Client: The target is a TY-Chap central domain-containing protein from unclassified Actinomycetes.

Target sequence: MTLIPNLVEQIPGRVLELGVEELRESLREILFNLDSAVEDLADGTMRIAYNNTAVFVDVGAQALGESIVRTLVTIASPVLREVVISSPLCEWIATNGWRYVFGHVTLDAFMGIGEIEFQHRLLGEHLEADEFEASVLAVVGTADQLVETLQARFGGLRYTD

Starting minibinder: MSERSEAYRARLRELLRELERYMALVEGATDPEEFRKLRAFAFYLNKYRRAAQAVIDADDDGIGGYERFRLAKAQYEYEEELERLR

Consultant: All structures and outcomes here are computed predictions, untested by experiment.

Client: What does the binder substitution K73R do in the first round?

Consultant: It gives a predicted gain, so this design becomes the parent. On the binder's third helix, R73 lies against target F56 and forms a salt bridge with target E117, just as lysine does. The pose shifts and binder R70 loses its own bridge to E117, so the contacts don't explain the gain.

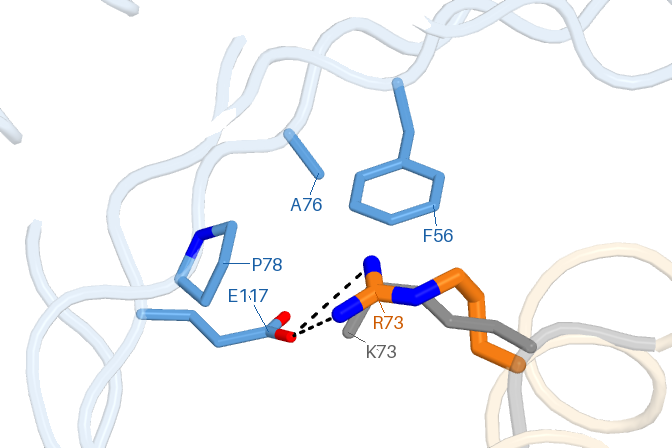
K73R, with the old side chain in gray, the new in orange, and target residues including F56 and E117 in blue. Each close-up shows one of several predicted models, with close polar atoms joined by dashes; a bond that most other predictions lack is treated as absent in the text.

Client: What about I63Y+R73K?

Consultant: Predicted binding is reduced, and the parent stays. Binder position 63, in the loop before the third helix, keeps its backbone hydrogen bond to target A63, but tyrosine trades side-chain contact with target R14 and A63 for G13 and A61. The pose shifts and binder R70 regains its bridge. Undoing K73R may account for the loss, though I63Y could contribute.

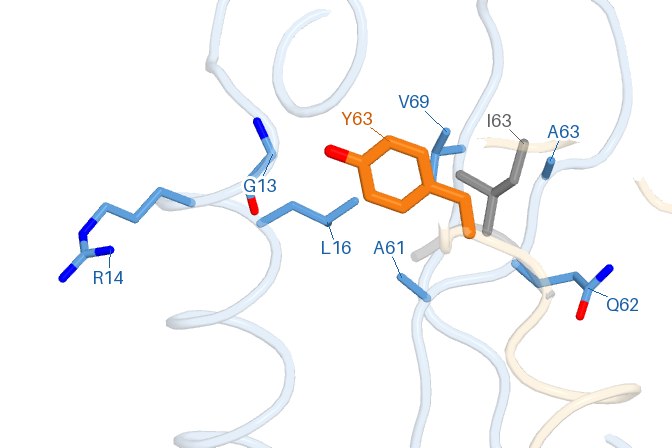
I63Y near target G13, R14, A61, A63 and V69.

Client: And I63Y+E67Q?

Consultant: Predicted binding is essentially unchanged, so neither is kept. Y63 retains isoleucine's contacts, reaches target A61 and hydrogen-bonds to target R14. On the third helix, Q67 hydrogen-bonds to target Q62 as glutamate does, suggesting that this bond needs no charge.

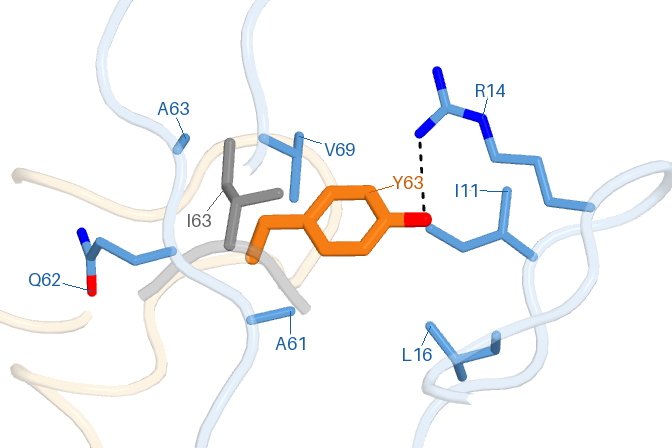
I63Y beside target R14, A61, A63 and V69.

Client: How does L15I+R39Y+Q75E+E77F fare?

Consultant: The predicted loss is large, and the set is dropped. In the parent, first-helix L15 grazes target L3 and I4, while second-helix R39 rests against target I113. On the third helix, Q75 meets target I4 and E77 sits near the like-charged target E115 and E117. The variant cannot be placed reliably on the target, so no single substitution can be blamed.

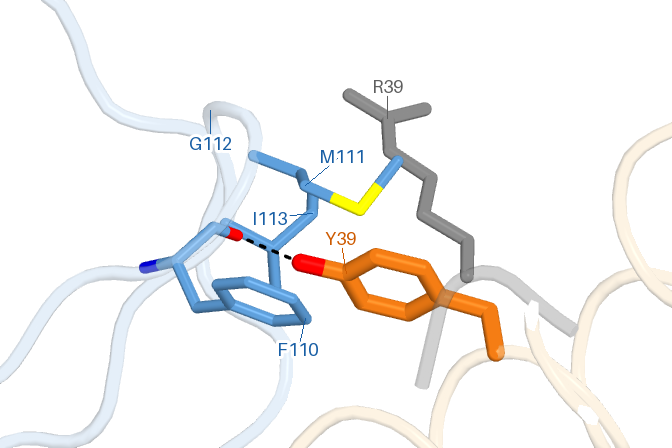
R39Y with target F110, M111 and I113.

Client: What does R84Q do alone?

Consultant: It makes no real predicted difference, and the parent stands. R84, near the end of the binder's third helix, lies close to the similarly positive target R81. Glutamine removes that pairing but finds no lasting contact, so any repulsion there seems to cost little.

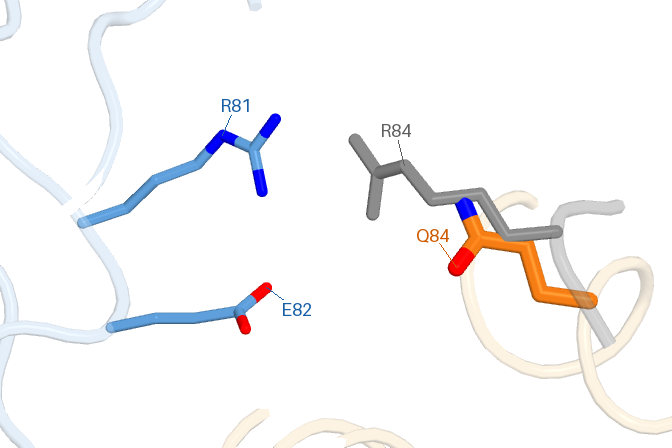
R84Q near target R81 and E82.

Client: What happens with D60H+I63E+E67K+F69L?

Consultant: That is a predicted loss, and it is discarded. Binder loop position 60 stays off the target. E63 loses the backbone bond to target A63 and contact with R14 and V69, while K67 only brushes target Q62. Third-helix F69 covers target T45, F56, D58, T74 and A76, whereas leucine meets only D43. The pose shifts, and binder G65 and Y66 lose their backbone bonds to the target's A61–Q62 stretch. Losing both aromatic packing and backbone pairing plausibly explains the result, but the blame can't be divided.

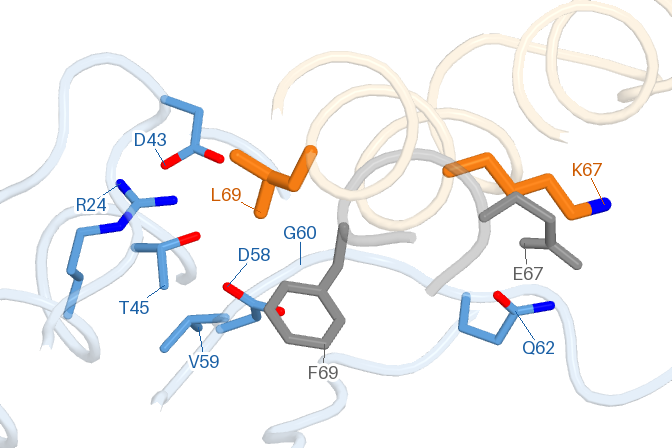
F69L and E67K among target D43, T45, D58 and Q62.

Client: And I63Y by itself?

Consultant: Predicted binding holds level, so the parent keeps isoleucine. Tyrosine preserves the backbone bond to target A63 and still touches R14 and V69, with its side chain meeting A61 in place of A63. This points toward R73K as the source of the second round's loss.

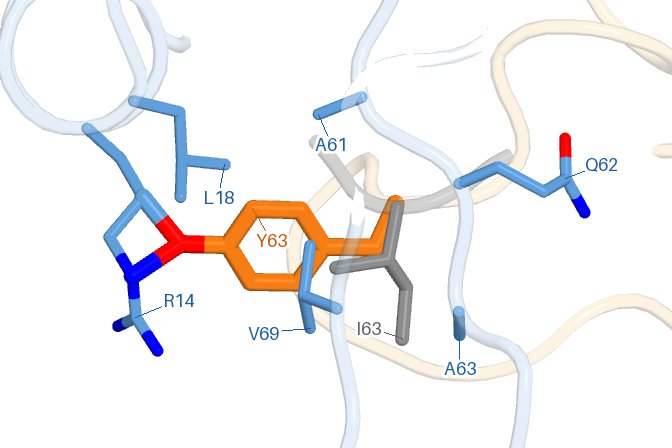
I63Y alongside target R14, A61, A63 and V69.

Client: What comes of F41L+R73K?

Consultant: Predicted binding is improved, making this the new parent. Second-helix position 41 has no stable target contact with either side chain, and K73 keeps arginine's partners, target F56 and E117. Elsewhere, binder L19 gains target F110, binder V26 replaces F35 against target M111, and binder R36 bridges to target E82, while binder F69 leaves target F56. This design differs from the start only by F41L, so leucine appears to help indirectly, perhaps by adjusting how the helices sit together.

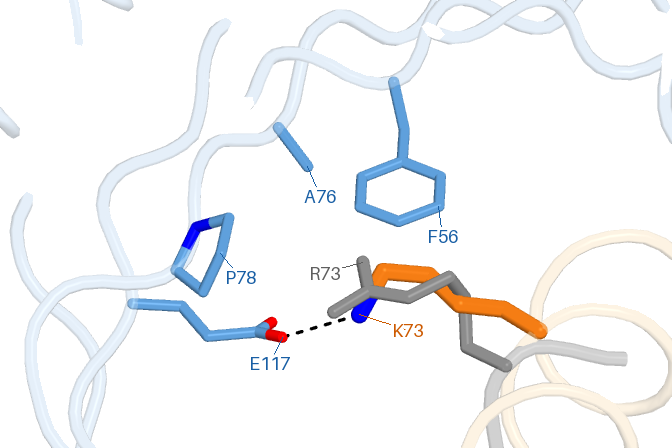
R73K beside target F56 and E117.

Client: How does I63Y do on this parent?

Consultant: There is no appreciable predicted change, and it isn't adopted. Tyrosine exchanges contact with target Q62 for A61, keeping A63, V69 and the backbone bond. The loop seems to accommodate either large side chain.

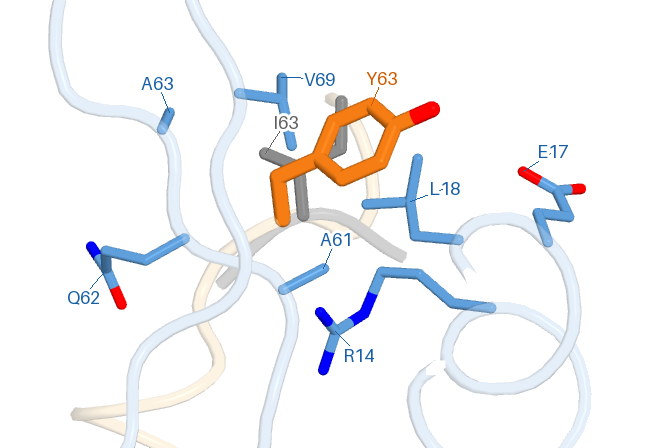
I63Y with target A61, Q62, A63 and V69.

Client: And E6R+I63Y+G64A+E83R?

Consultant: Together they bring a predicted gain, and all are carried forward. Binder positions 6 and 83, on the first and third helices, make no persistent target contact before or after. Y63 again swaps target Q62 for A61, and loop residue A64 skims both, as glycine does. The pose shifts, with binder F69 regaining target F56 and binder Y76 reaching target R47.

Since I63Y alone is neutral, the gain seems to need at least one other substitution. The arginines might suit this acidic target at long range, or alanine might stiffen the loop, but neither idea is tested separately.

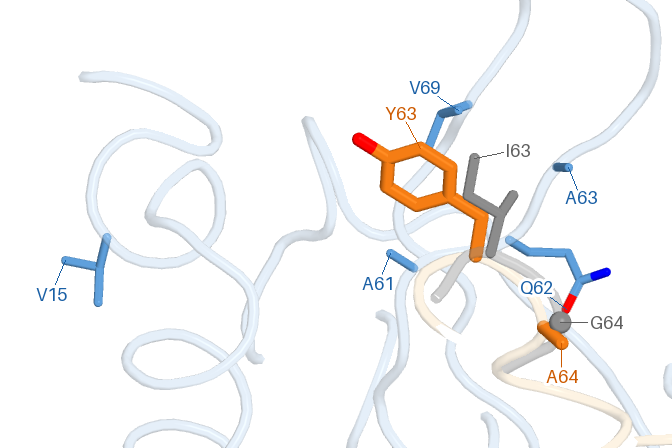
I63Y and G64A near target A61, Q62, A63 and V69.

Client: What about G65I+K73Y+Y76K+R84Y?

Consultant: Predicted binding falls sharply, and the parent stays. No trustworthy binding arrangement emerges, so only the old third-helix contacts can guide us. G65 makes backbone bonds with target A61 and Q62, where a branched side chain may not fit. K73 supplies a bridge to target E117 that tyrosine cannot form. Y76 lies across target L41, R47 and F56 and hydrogen-bonds to R47, so lysine there could bring repulsion. R84 touches target R81. Any of these changes might contribute.

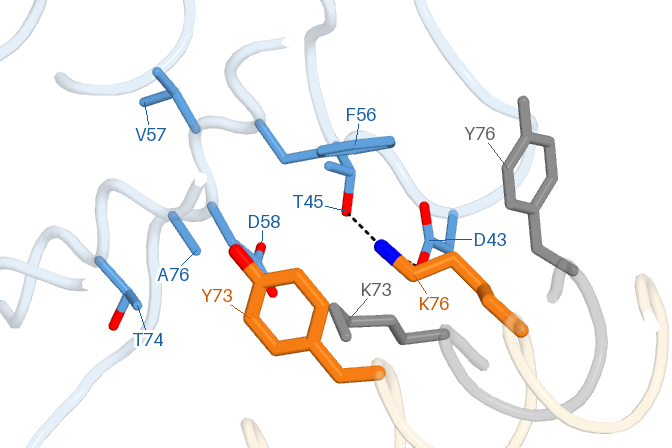
Y76K and K73Y with target T45, F56, D58 and T74.

Client: What does M23Y do?

Consultant: Predicted binding is about the same, so methionine remains. Both side chains reach from the binder's first helix to target F110, and an aromatic ring apparently offers no advantage over a flexible hydrophobic chain.

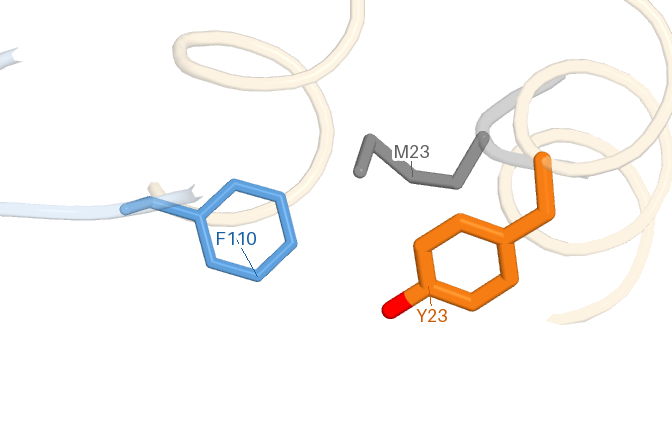
M23Y beside target F110, with the old binder overlaid on the new pose.

Client: And Y63I+F69T?

Consultant: The pair gives a predicted loss and is set aside. Small, polar T69 touches only target D58, giving up the rest of phenylalanine's patch. I63 retains target V69 but loses the backbone bond to A63. Binder G65 also loses its backbone bonds, though Y66 picks one up with target A61, and binder K47 loses its bridge to target E117. Isoleucine and tyrosine are interchangeable at 63 in earlier parents, so F69T is the likelier cause.

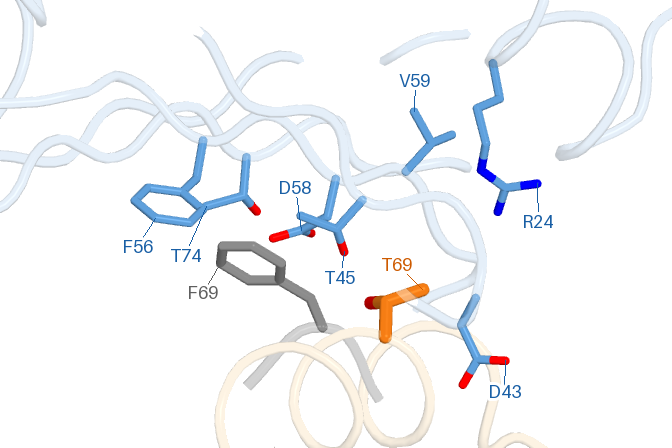
F69T among target T45, F56, D58 and T74.

Client: How does R84K turn out?

Consultant: Predicted binding is reduced, so arginine stays. Lysine keeps the positive charge near target R81 but loses arginine's direct contact with it. That may leave repulsion without compensating packing, which would fit uncharged glutamine being tolerated earlier, though on a different parent.

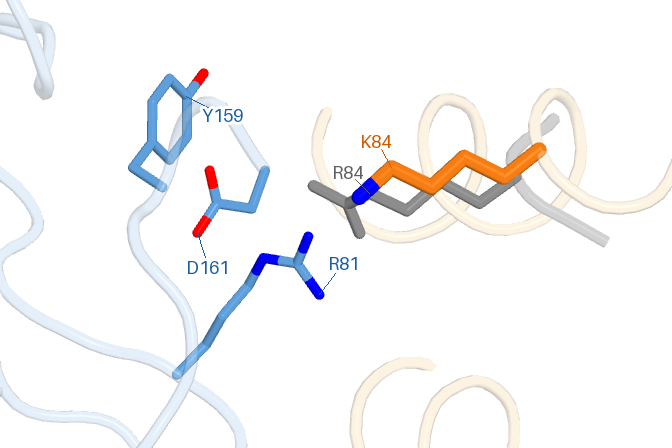
R84K near target R81, Y159 and D161.

Client: What about K47W+F69L?

Consultant: A large predicted loss results, and both are rejected. In the parent, second-helix K47 bridges to target E115 and E117, and F69 covers the patch around target F56 and T74. Tryptophan cannot form those bridges, and leucine offers less surface. The variant's placement is too uncertain to show new contacts, and neither substitution is tested alone.

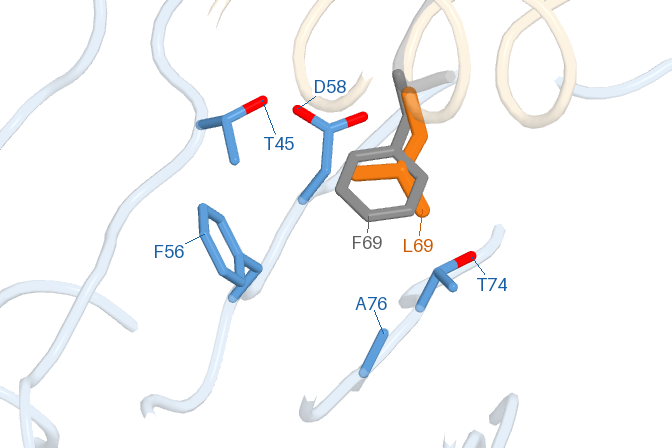
F69L with target T45, F56, D58, T74 and A76.

Client: Which design is best overall?

Consultant: The parent from the tenth round, which is the start plus E6R+F41L+I63Y+G64A+E83R, with lysine back at 73. Its predicted binding is far better than the start's, and its interface is modelled with confidence.

Final sequence: MSERSRAYRARLRELLRELERYMALVEGATDPEEFRKLRALAFYLNKYRRAAQAVIDADDDGYAGYERFRLAKAQYEYEEELRRLR

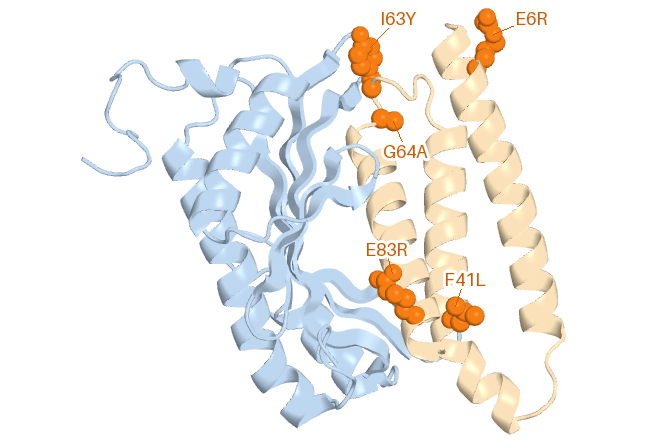
The final complex, with the target in pale blue, the binder in pale orange, and side chains that differ from the start as orange spheres.

Client: So what does this target want from a binder?

Consultant: The predictions favor aromatic side chains across its strands: binder F69 over target T45, F56, D58, T74 and A76, binder Y66 against target L72, T74 and R121, and binder Y76 against target L41, R47 and F56. Binder F43 covers target D108 to F110 and I113 to E115, although neither it nor Y66 is varied here. Methionine or tyrosine at binder 23 suits target F110.

The target's acidic residues are met by positive ones: binder K47 for E115 and E117, R50 for D108, R68 for D43, and lysine or arginine at 73 for E117. Backbone pairing with target A61 to A63 goes with isoleucine or tyrosine at binder 63 and glycine at 65, while glutamate or glutamine at 67 can bond to target Q62. Positions with little or no contact also deserve attention, as F41L suggests.

The predictions argue against lysine at binder 84 and, with less certainty because these changes come in groups, against shrinking F69, disrupting the backbone pairing, or replacing K47 or K73 with aromatic residues.